User: The target is a barstar (barnase inhibitor) domain-containing protein from Eubacteriales: MKKTKEMIIDVADERYLYGFYELLIKQLELPNTTGRNLDGIDDFLEEPWEEDRVVRFINVSKTNDDIRNEIKDVIRMFEHVKEFQNRCGNKFTWTVEQ

The starting minibinder is: SEENLSEAELVKRRVQLRRELIERIEKALVKLIKSGKSEEEAIKIAKEEAKEFVAKIPNPELREALEAIQERIVVAMAKGAYKRAEENQ

Co-folded model of the target and the binder:
């Protein structure tokens, strides 16, 4: 049975994009060398996984508009990762929780 | 030419080439499943397809990057494609 890895992105205390990307890279378990931008993260996520993954963005109402808008851009990038991983037999989903 | 790409350009180009490779593998797998090939046989054939695509990449850094992952991609995609074909029977 394939396990599902849950990854929690708690943005309650995030106010700046650099800190948000540091959190994102940490919680997505990406290498420290990952570029702190959408293209860099996408590059590492578009490699075959051995598991399904779920990302939960939580406390989204407790951060600011800059972070909430950036989450939308991350999710647009996540759609590309989802297409890739589906072709590799892996499910990738996410939720946005206030 | 792709000879003097910045680090940022290399990242973007690597993702683009990976997506092109994936499209070619997907097309090959569709045909192999329709022709009744086994998963093992399809992997062998699709690996050759991936190898031909990657060998034509002019930039050696990009070529080496895709060479490192191409077989993993083929195996993963074949596993997924054959599972979906089985579920649709």
């Amino acid at each position: 049975m394939k396990k599902t890895k849950e990854m929690i992105i708690d943005v309650a205390d995030e106010r700046y994009l650099y800190g948000f990307y540091e959190l994102l890279i940490k919680q997505l378990e990406l290498p420290n060398t990952t570029g702190r931008n959408l293209d860099g993260i996408d590059d590492f996520l578009e490699e075959p996984w051995e598991e399904d993954r779920v990302v939960r963005f939580i406390n989204v109402s407790k951060t600011n508009d800059d972070i909430r808008n950036e989450i939308k851009d991350v999710i647009r990038m996540f759609e590309h990762v989802k297409e890739f991983q589906n072709r590799c037999g892996n499910k990738f989903t996410w939720t946005v929780e206030q | 030419s792709e000879e003097n790409l910045s680090e940022a350009e290399l990242v973007k180009r690597r993702v683009q080439l990976r997506r092109e490779l994936i499209e070619r593998i997907e097309k090959a797998l569709v045909k192999l499943i329709k022709s009744g090939k086994s998963e093992e046989e399809a992997i062998k054939i699709a690996k050759e397809e991936a190898k031909e695509f990657v060998a034509k990449i002019p930039n050696p850094e990009l070529r080496e990057a895709l060479e490192a992952i191409q077989e993993r991609i083929v195996v993963a995609m074949a596993k997924g494609a054959y599972k979906r074909a089985e579920e649709n029977q």

Where do they meet?

Model: The binder's first helix runs along an acidic patch formed by target Asp39, Asp42, Asp43 and Glu46, then reaches Phe84 and Arg87. Its third helix rests against target Pro48, Arg87 and Cys88. All structures and outcomes here are computed, not measured. Each step changes the template, meaning the best binder so far.

User: Does changing glutamate 23 to tryptophan improve predicted binding?

Model: No, it is a predicted regression. Binder Glu23 forms a salt bridge with target Arg87, whereas Trp23 finds no stable partner, and binder Ile22 also loses touch with that arginine. An acid seems better suited to this positive neighbour.

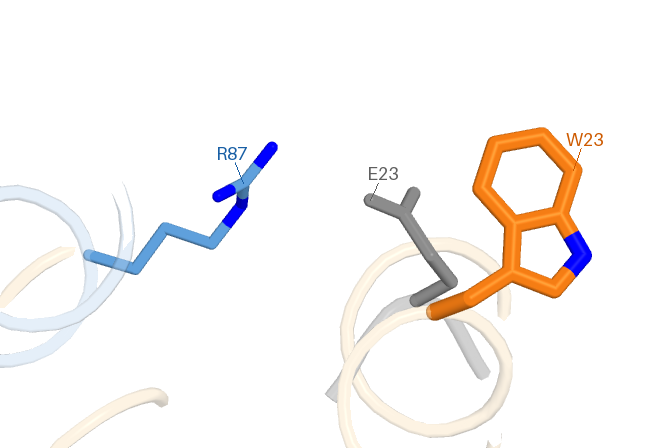
Glutamate 23 to tryptophan beside target Arg87, with the old side chain gray, the new one orange and the target blue. Here and below, any dashes link polar atoms that lie close in one sampled model; the text goes by what most predictions agree on, which may be fewer bonds.

User: Is binding worse or better with valine 11 to asparagine and methionine 77 to tyrosine?

Model: Far worse, by prediction. Binder Val11 normally touches target Asp39 and Asp43, and binder Met77 lies against target Arg87. The variant cannot be placed reliably, and neither change can be blamed alone.

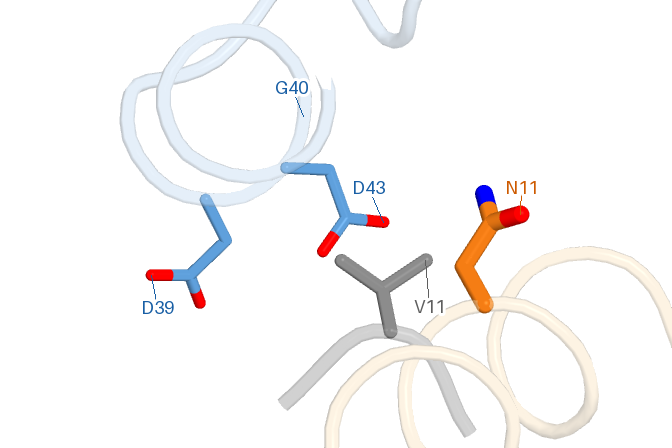
Valine 11 to asparagine near target Asp39, Gly40 and Asp43.

User: Tighter or looser after glycine 80 to alanine?

Model: Predicted to be far tighter, so this becomes the template. Glycine grazes target Arg87 and Gly89, and alanine adds only a brush with Cys88. Elsewhere, binder Glu26 settles against target Arg87 and forms a salt bridge. Alanine favors helices more than glycine does, so it may help indirectly by steadying the third helix.

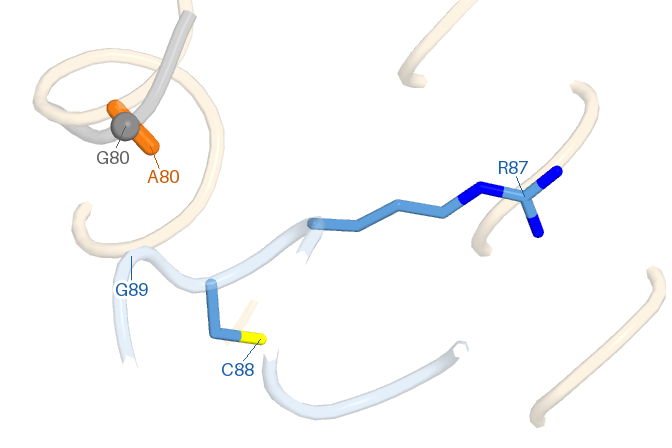
Glycine 80 to alanine near target Arg87, Cys88 and Gly89.

User: Does arginine 18 to lysine represent an improvement?

Model: Yes, a predicted improvement, and it joins the template. Both residues hydrogen-bond to the backbone of target Asp43 and Glu46 and pair with Asp43's charge. Lysine also bridges to Glu47 and leans on Glu46, while binder Arg14 and Val15 gain contact with target Asp43 and Asp42, respectively. Its compact charged tip may fit this acidic cluster better.

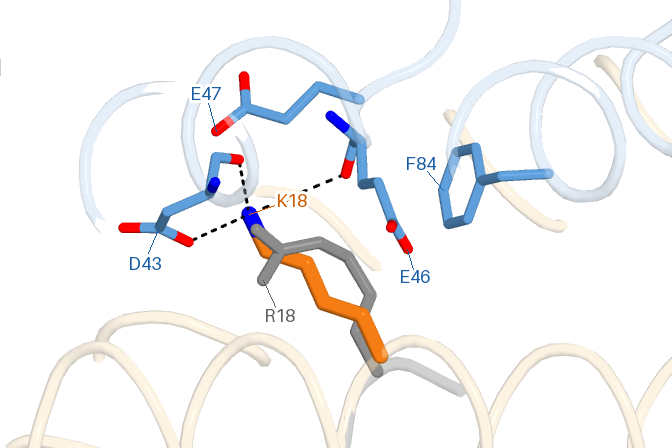
Arginine 18 to lysine among target Asp43, Glu46, Glu47 and Phe84.

User: Is binding worse or better with valine 11 to isoleucine?

Model: Neither; predicted binding is unchanged. Both side chains sit against target Asp39 and Asp43, so the extra carbon finds no new partner. The template keeps valine.

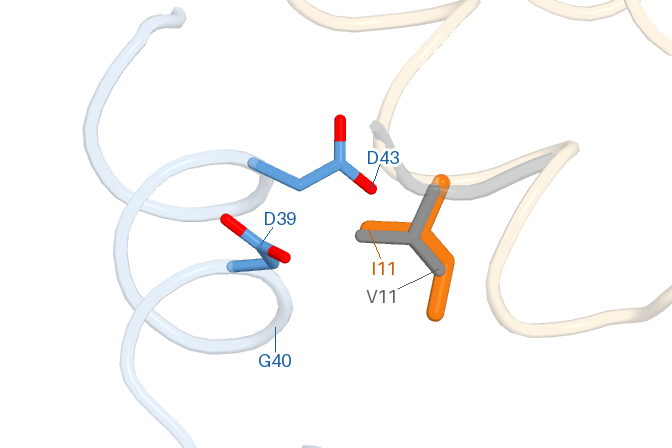
Valine 11 to isoleucine near target Asp39, Gly40 and Asp43.

User: Tighter or looser after isoleucine 69 to asparagine?

Model: Looser, as modelled. Ile69, on the binder's third helix, rests against target Glu47, and asparagine hydrogen-bonds to it instead. Binder Arg14 and Lys18 also lose their close fit against target Asp43 and Glu46, respectively. The hydrogen bond apparently fails to repay the lost packing.

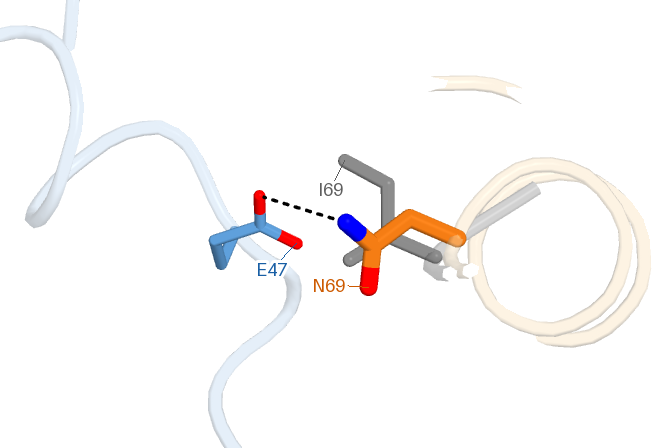
Isoleucine 69 to asparagine beside target Glu47.

User: Does arginine 14 to histidine improve binding?

Model: No; predicted binding is neither better nor worse, and arginine stays. Histidine remains against target Asp43, with a hydrogen bond replacing the salt bridge. Binder Ile69 gains contact with target Pro48, while binder Lys18 loses its bridge to target Glu47. A full positive charge seems dispensable at position 14.

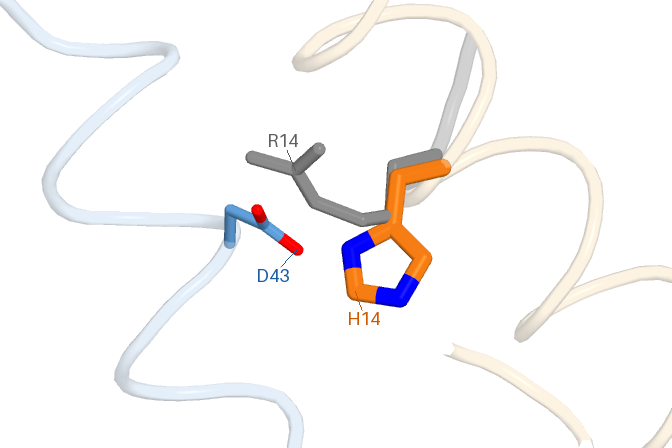
Arginine 14 to histidine beside target Asp43.

User: Is it worse or better with arginine 14 to lysine?

Model: Neither, by prediction, so the template stands. Lysine reproduces both arginine's packing and its salt bridge with target Asp43, as one long, positive side chain often can for another.

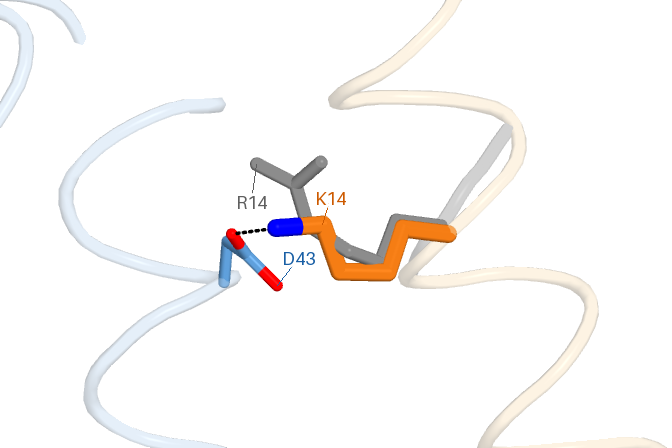
Arginine 14 to lysine beside target Asp43.

User: Tighter or looser after isoleucine 69 to glutamate?

Model: Predicted to be looser. A nonpolar contact with target Glu47 gives way to two neighbouring negative charges, which probably repel. Binder Lys18 loses its bridge to target Glu47 and its packing with Glu46, and binder Arg14 sits less snugly against target Asp43.

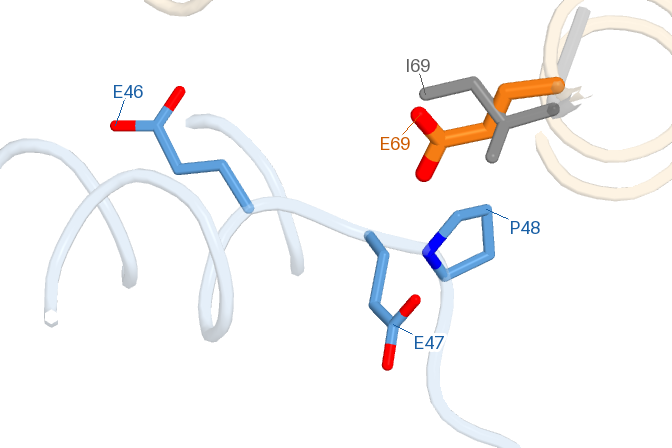
Isoleucine 69 to glutamate near target Glu46, Glu47 and Pro48.

User: Is isoleucine 69 to tyrosine an improvement?

Model: No, a computed regression. Tyrosine trades the contact with target Glu47 for one with Phe84 and a hydrogen bond to Glu46's backbone, and binder Ala80 settles against target Cys88. However, binder Lys18 loses its own hydrogen bond and packing with target Glu46, plus its bridge to Glu47. The bulky ring may be competing with the lysine.

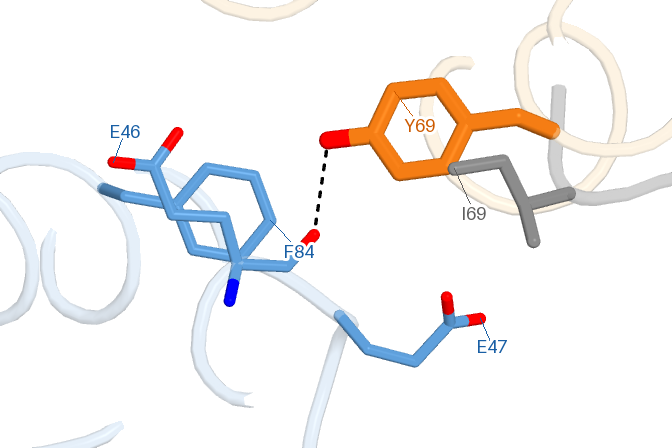
Isoleucine 69 to tyrosine near target Glu46, Glu47 and Phe84.

User: Is binding worse or better with alanine 76 to methionine and methionine 77 to tyrosine?

Model: Far worse in the prediction. In the template, Ala76 nestles against target Pro48 and Cys88, and binder Met77 against target Arg87 and Cys88. No dependable arrangement emerges for the variant, perhaps because of crowding. Both steps containing Tyr77 fare badly, but neither tests it alone.

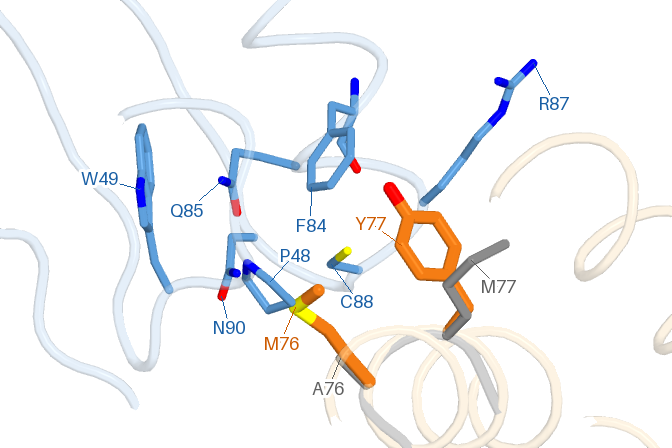
Alanine 76 to methionine and methionine 77 to tyrosine, laid onto the template's pose near target Pro48, Phe84, Arg87 and Cys88.

User: Tighter or looser after lysine 18 to glutamate and alanine 76 to isoleucine?

Model: Expected to be far looser, with the binder's placement uncertain. An acid replaces the lysine that pairs with target Asp43 and Glu47, and a branched side chain replaces the methyl against Pro48 and Cys88. Repulsion and crowding are both plausible, and this step cannot separate them.

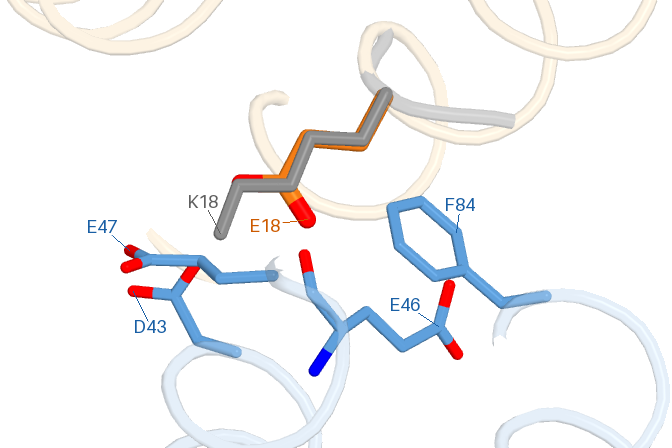
Lysine 18 to glutamate, laid onto the template's pose near target Asp43, Glu46, Glu47 and Phe84.

User: Do valine 15 to isoleucine and glutamate 23 to aspartate improve binding?

Model: Yes, a predicted improvement, and both enter the template. Binder Ile15 keeps valine's contacts with target Asp42 and Asp43 and extends to Asp39. Binder Glu23 only skims target Arg87 by this stage, whereas the shorter Asp23 forms a salt bridge. Either change, or both, could account for the gain.

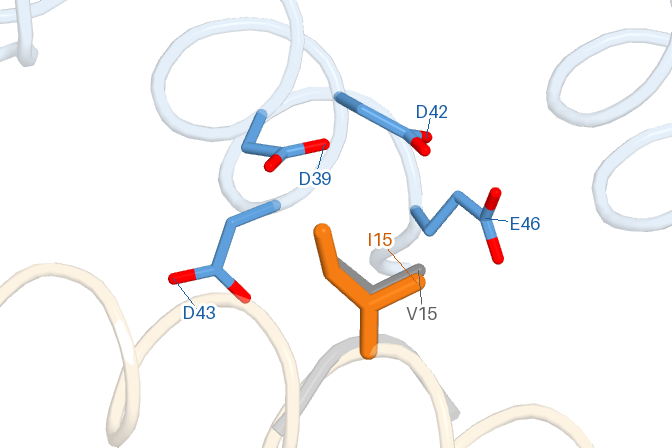
Valine 15 to isoleucine near target Asp39, Asp42, Asp43 and Glu46.

User: Is binding worse or better with lysine 18 to glutamate alone?

Model: Far worse, as computed, with no trustworthy pose. Glutamate cannot donate lysine's hydrogen bonds to the backbone of target Asp43 and Glu46, and would likely repel its former partners Asp43 and Glu47. This charge reversal is damaging even with binder Ala76 intact.

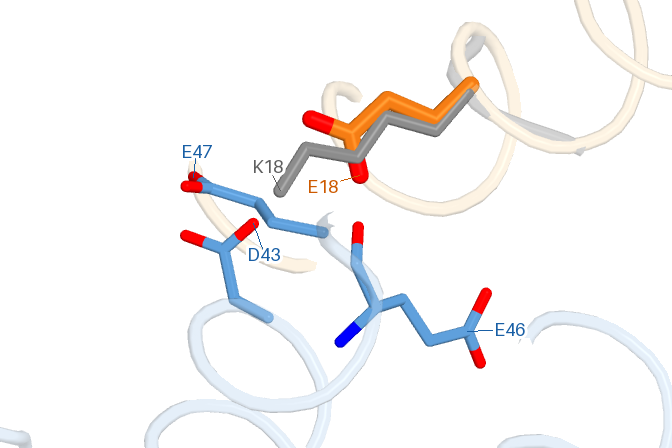
Lysine 18 to glutamate, laid onto the template's pose near target Asp43, Glu46 and Glu47.

User: Tighter or looser after isoleucine 69 to leucine and alanine 76 to serine?

Model: Neither, really, in the prediction, so the pair is not kept. Leucine preserves the contact with target Glu47, and serine those with Pro48 and Cys88, although binder Lys18 loses its bridge to Glu47. Staying close to the original sizes may explain the tolerance.

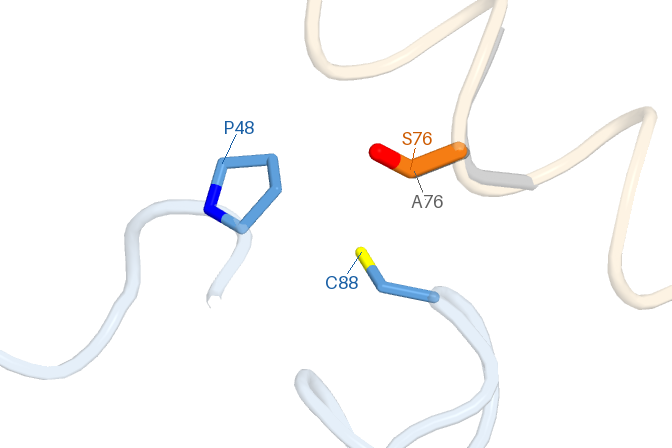
Alanine 76 to serine beside target Pro48 and Cys88.

User: Does lysine 18 to asparagine represent an improvement?

Model: No, a predicted regression. Lysine's backbone hydrogen bonds and salt bridges vanish, leaving asparagine only faint contact with target Glu46. Binder Arg72 also loses its packing against target Pro48. A short, neutral side chain seems to lack the necessary reach and charge.

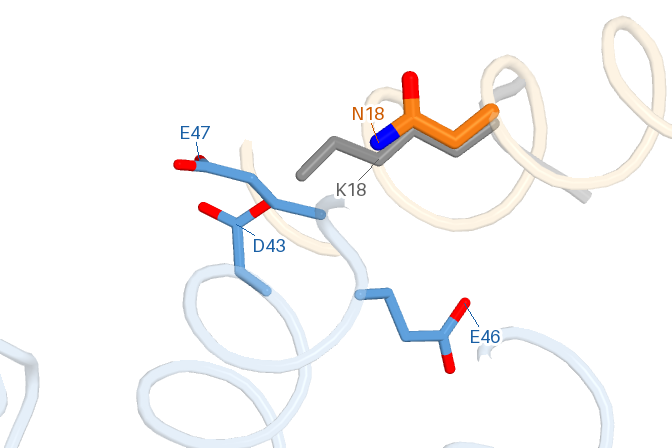
Lysine 18 to asparagine near target Asp43, Glu46 and Glu47.

User: Is binding worse or better with valine 11 to tyrosine?

Model: Worse, as modelled. Tyrosine retains valine's contacts with target Asp39 and Asp43, adds Gly35 and Gly40, and hydrogen-bonds to Gly35's backbone. These added contacts do not explain the decline.

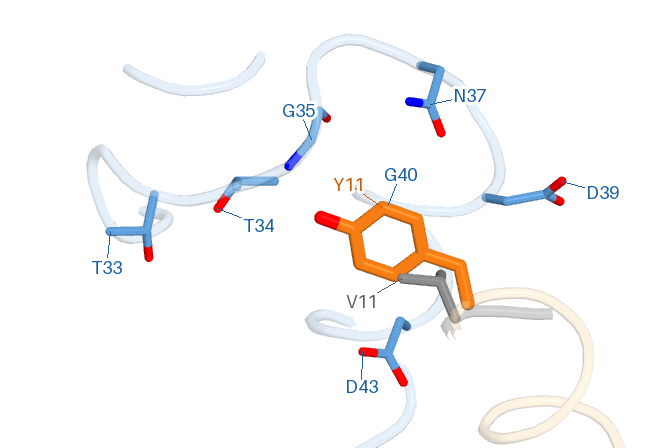
Valine 11 to tyrosine near target Gly35, Asp39, Gly40 and Asp43.

User: Tighter or looser after isoleucine 15 to alanine and lysine 18 to phenylalanine?

Model: Predicted to be far looser, and the binder shifts. Alanine keeps target Asp43 but loses Asp39 and Asp42, while phenylalanine exchanges lysine's polar bonds for packing against Glu47, Pro48 and Phe84. Binder Val11, Arg14 and Arg19 pick up target Phe44, Glu47 and Phe84, respectively, but binder Val11 and Lys12 let go of target Asp39. The new contacts apparently cannot replace the old, though each change's share is unknown.

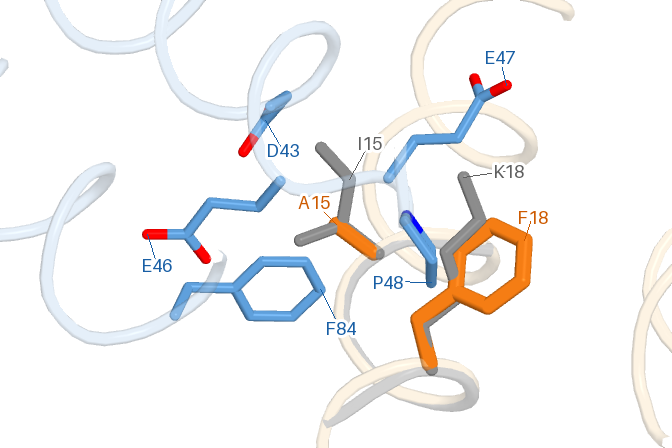
Lysine 18 to phenylalanine and isoleucine 15 to alanine, with the old binder laid onto the new pose near target Asp43, Glu46, Glu47, Pro48 and Phe84.

User: Which design is best overall?

Model: The template carrying glycine 80 to alanine, arginine 18 to lysine, valine 15 to isoleucine and glutamate 23 to aspartate. Its interface is confidently modelled, and it is predicted to bind far better than the start. Its sequence is: SEENLSEAELVKRRIQLKRELIDRIEKALVKLIKSGKSEEEAIKIAKEEAKEFVAKIPNPELREALEAIQERIVVAMAKAAYKRAEENQ

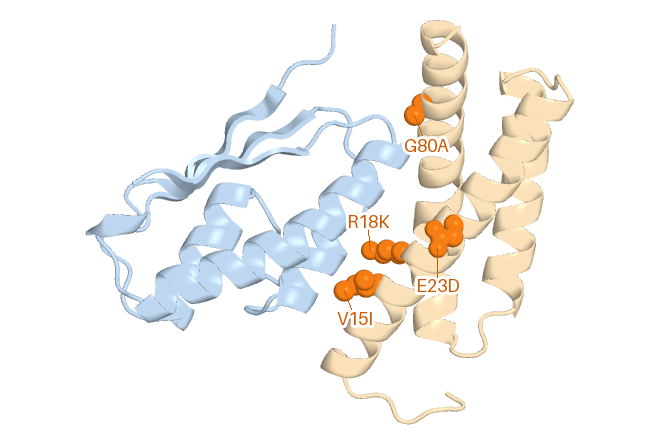
The whole final complex, with the target pale blue, the binder pale orange and side chains that differ from the start as orange spheres.

User: What does this target want from a binder?

Model: The predictions favor a first helix that complements the target's charges. Binder Lys18 is central, reaching both backbone and acidic side chains around target Asp43, Glu46 and Glu47. Binder Lys12, Arg14 and Arg19 add salt bridges, though position 14 also accepts lysine or histidine. Modest aliphatic residues suit binder positions 11 and 15, and acids at 23 and 26 pair with target Arg87, beside binder Ile22.

On the binder's third helix, they favor alanine over glycine at 80, an aliphatic residue at 69 and probably a small one at 76. Binder Arg72, Ile73 and Met77 complete the cover over target Pro48, Phe84, Arg87 and Cys88.

They argue against glutamate or asparagine at binder positions 18 and 69, tyrosine at 11 or 69, and tryptophan at 23. Extra bulk at 76 or 77 and phenylalanine at 18 also look risky, although that evidence comes only from paired changes.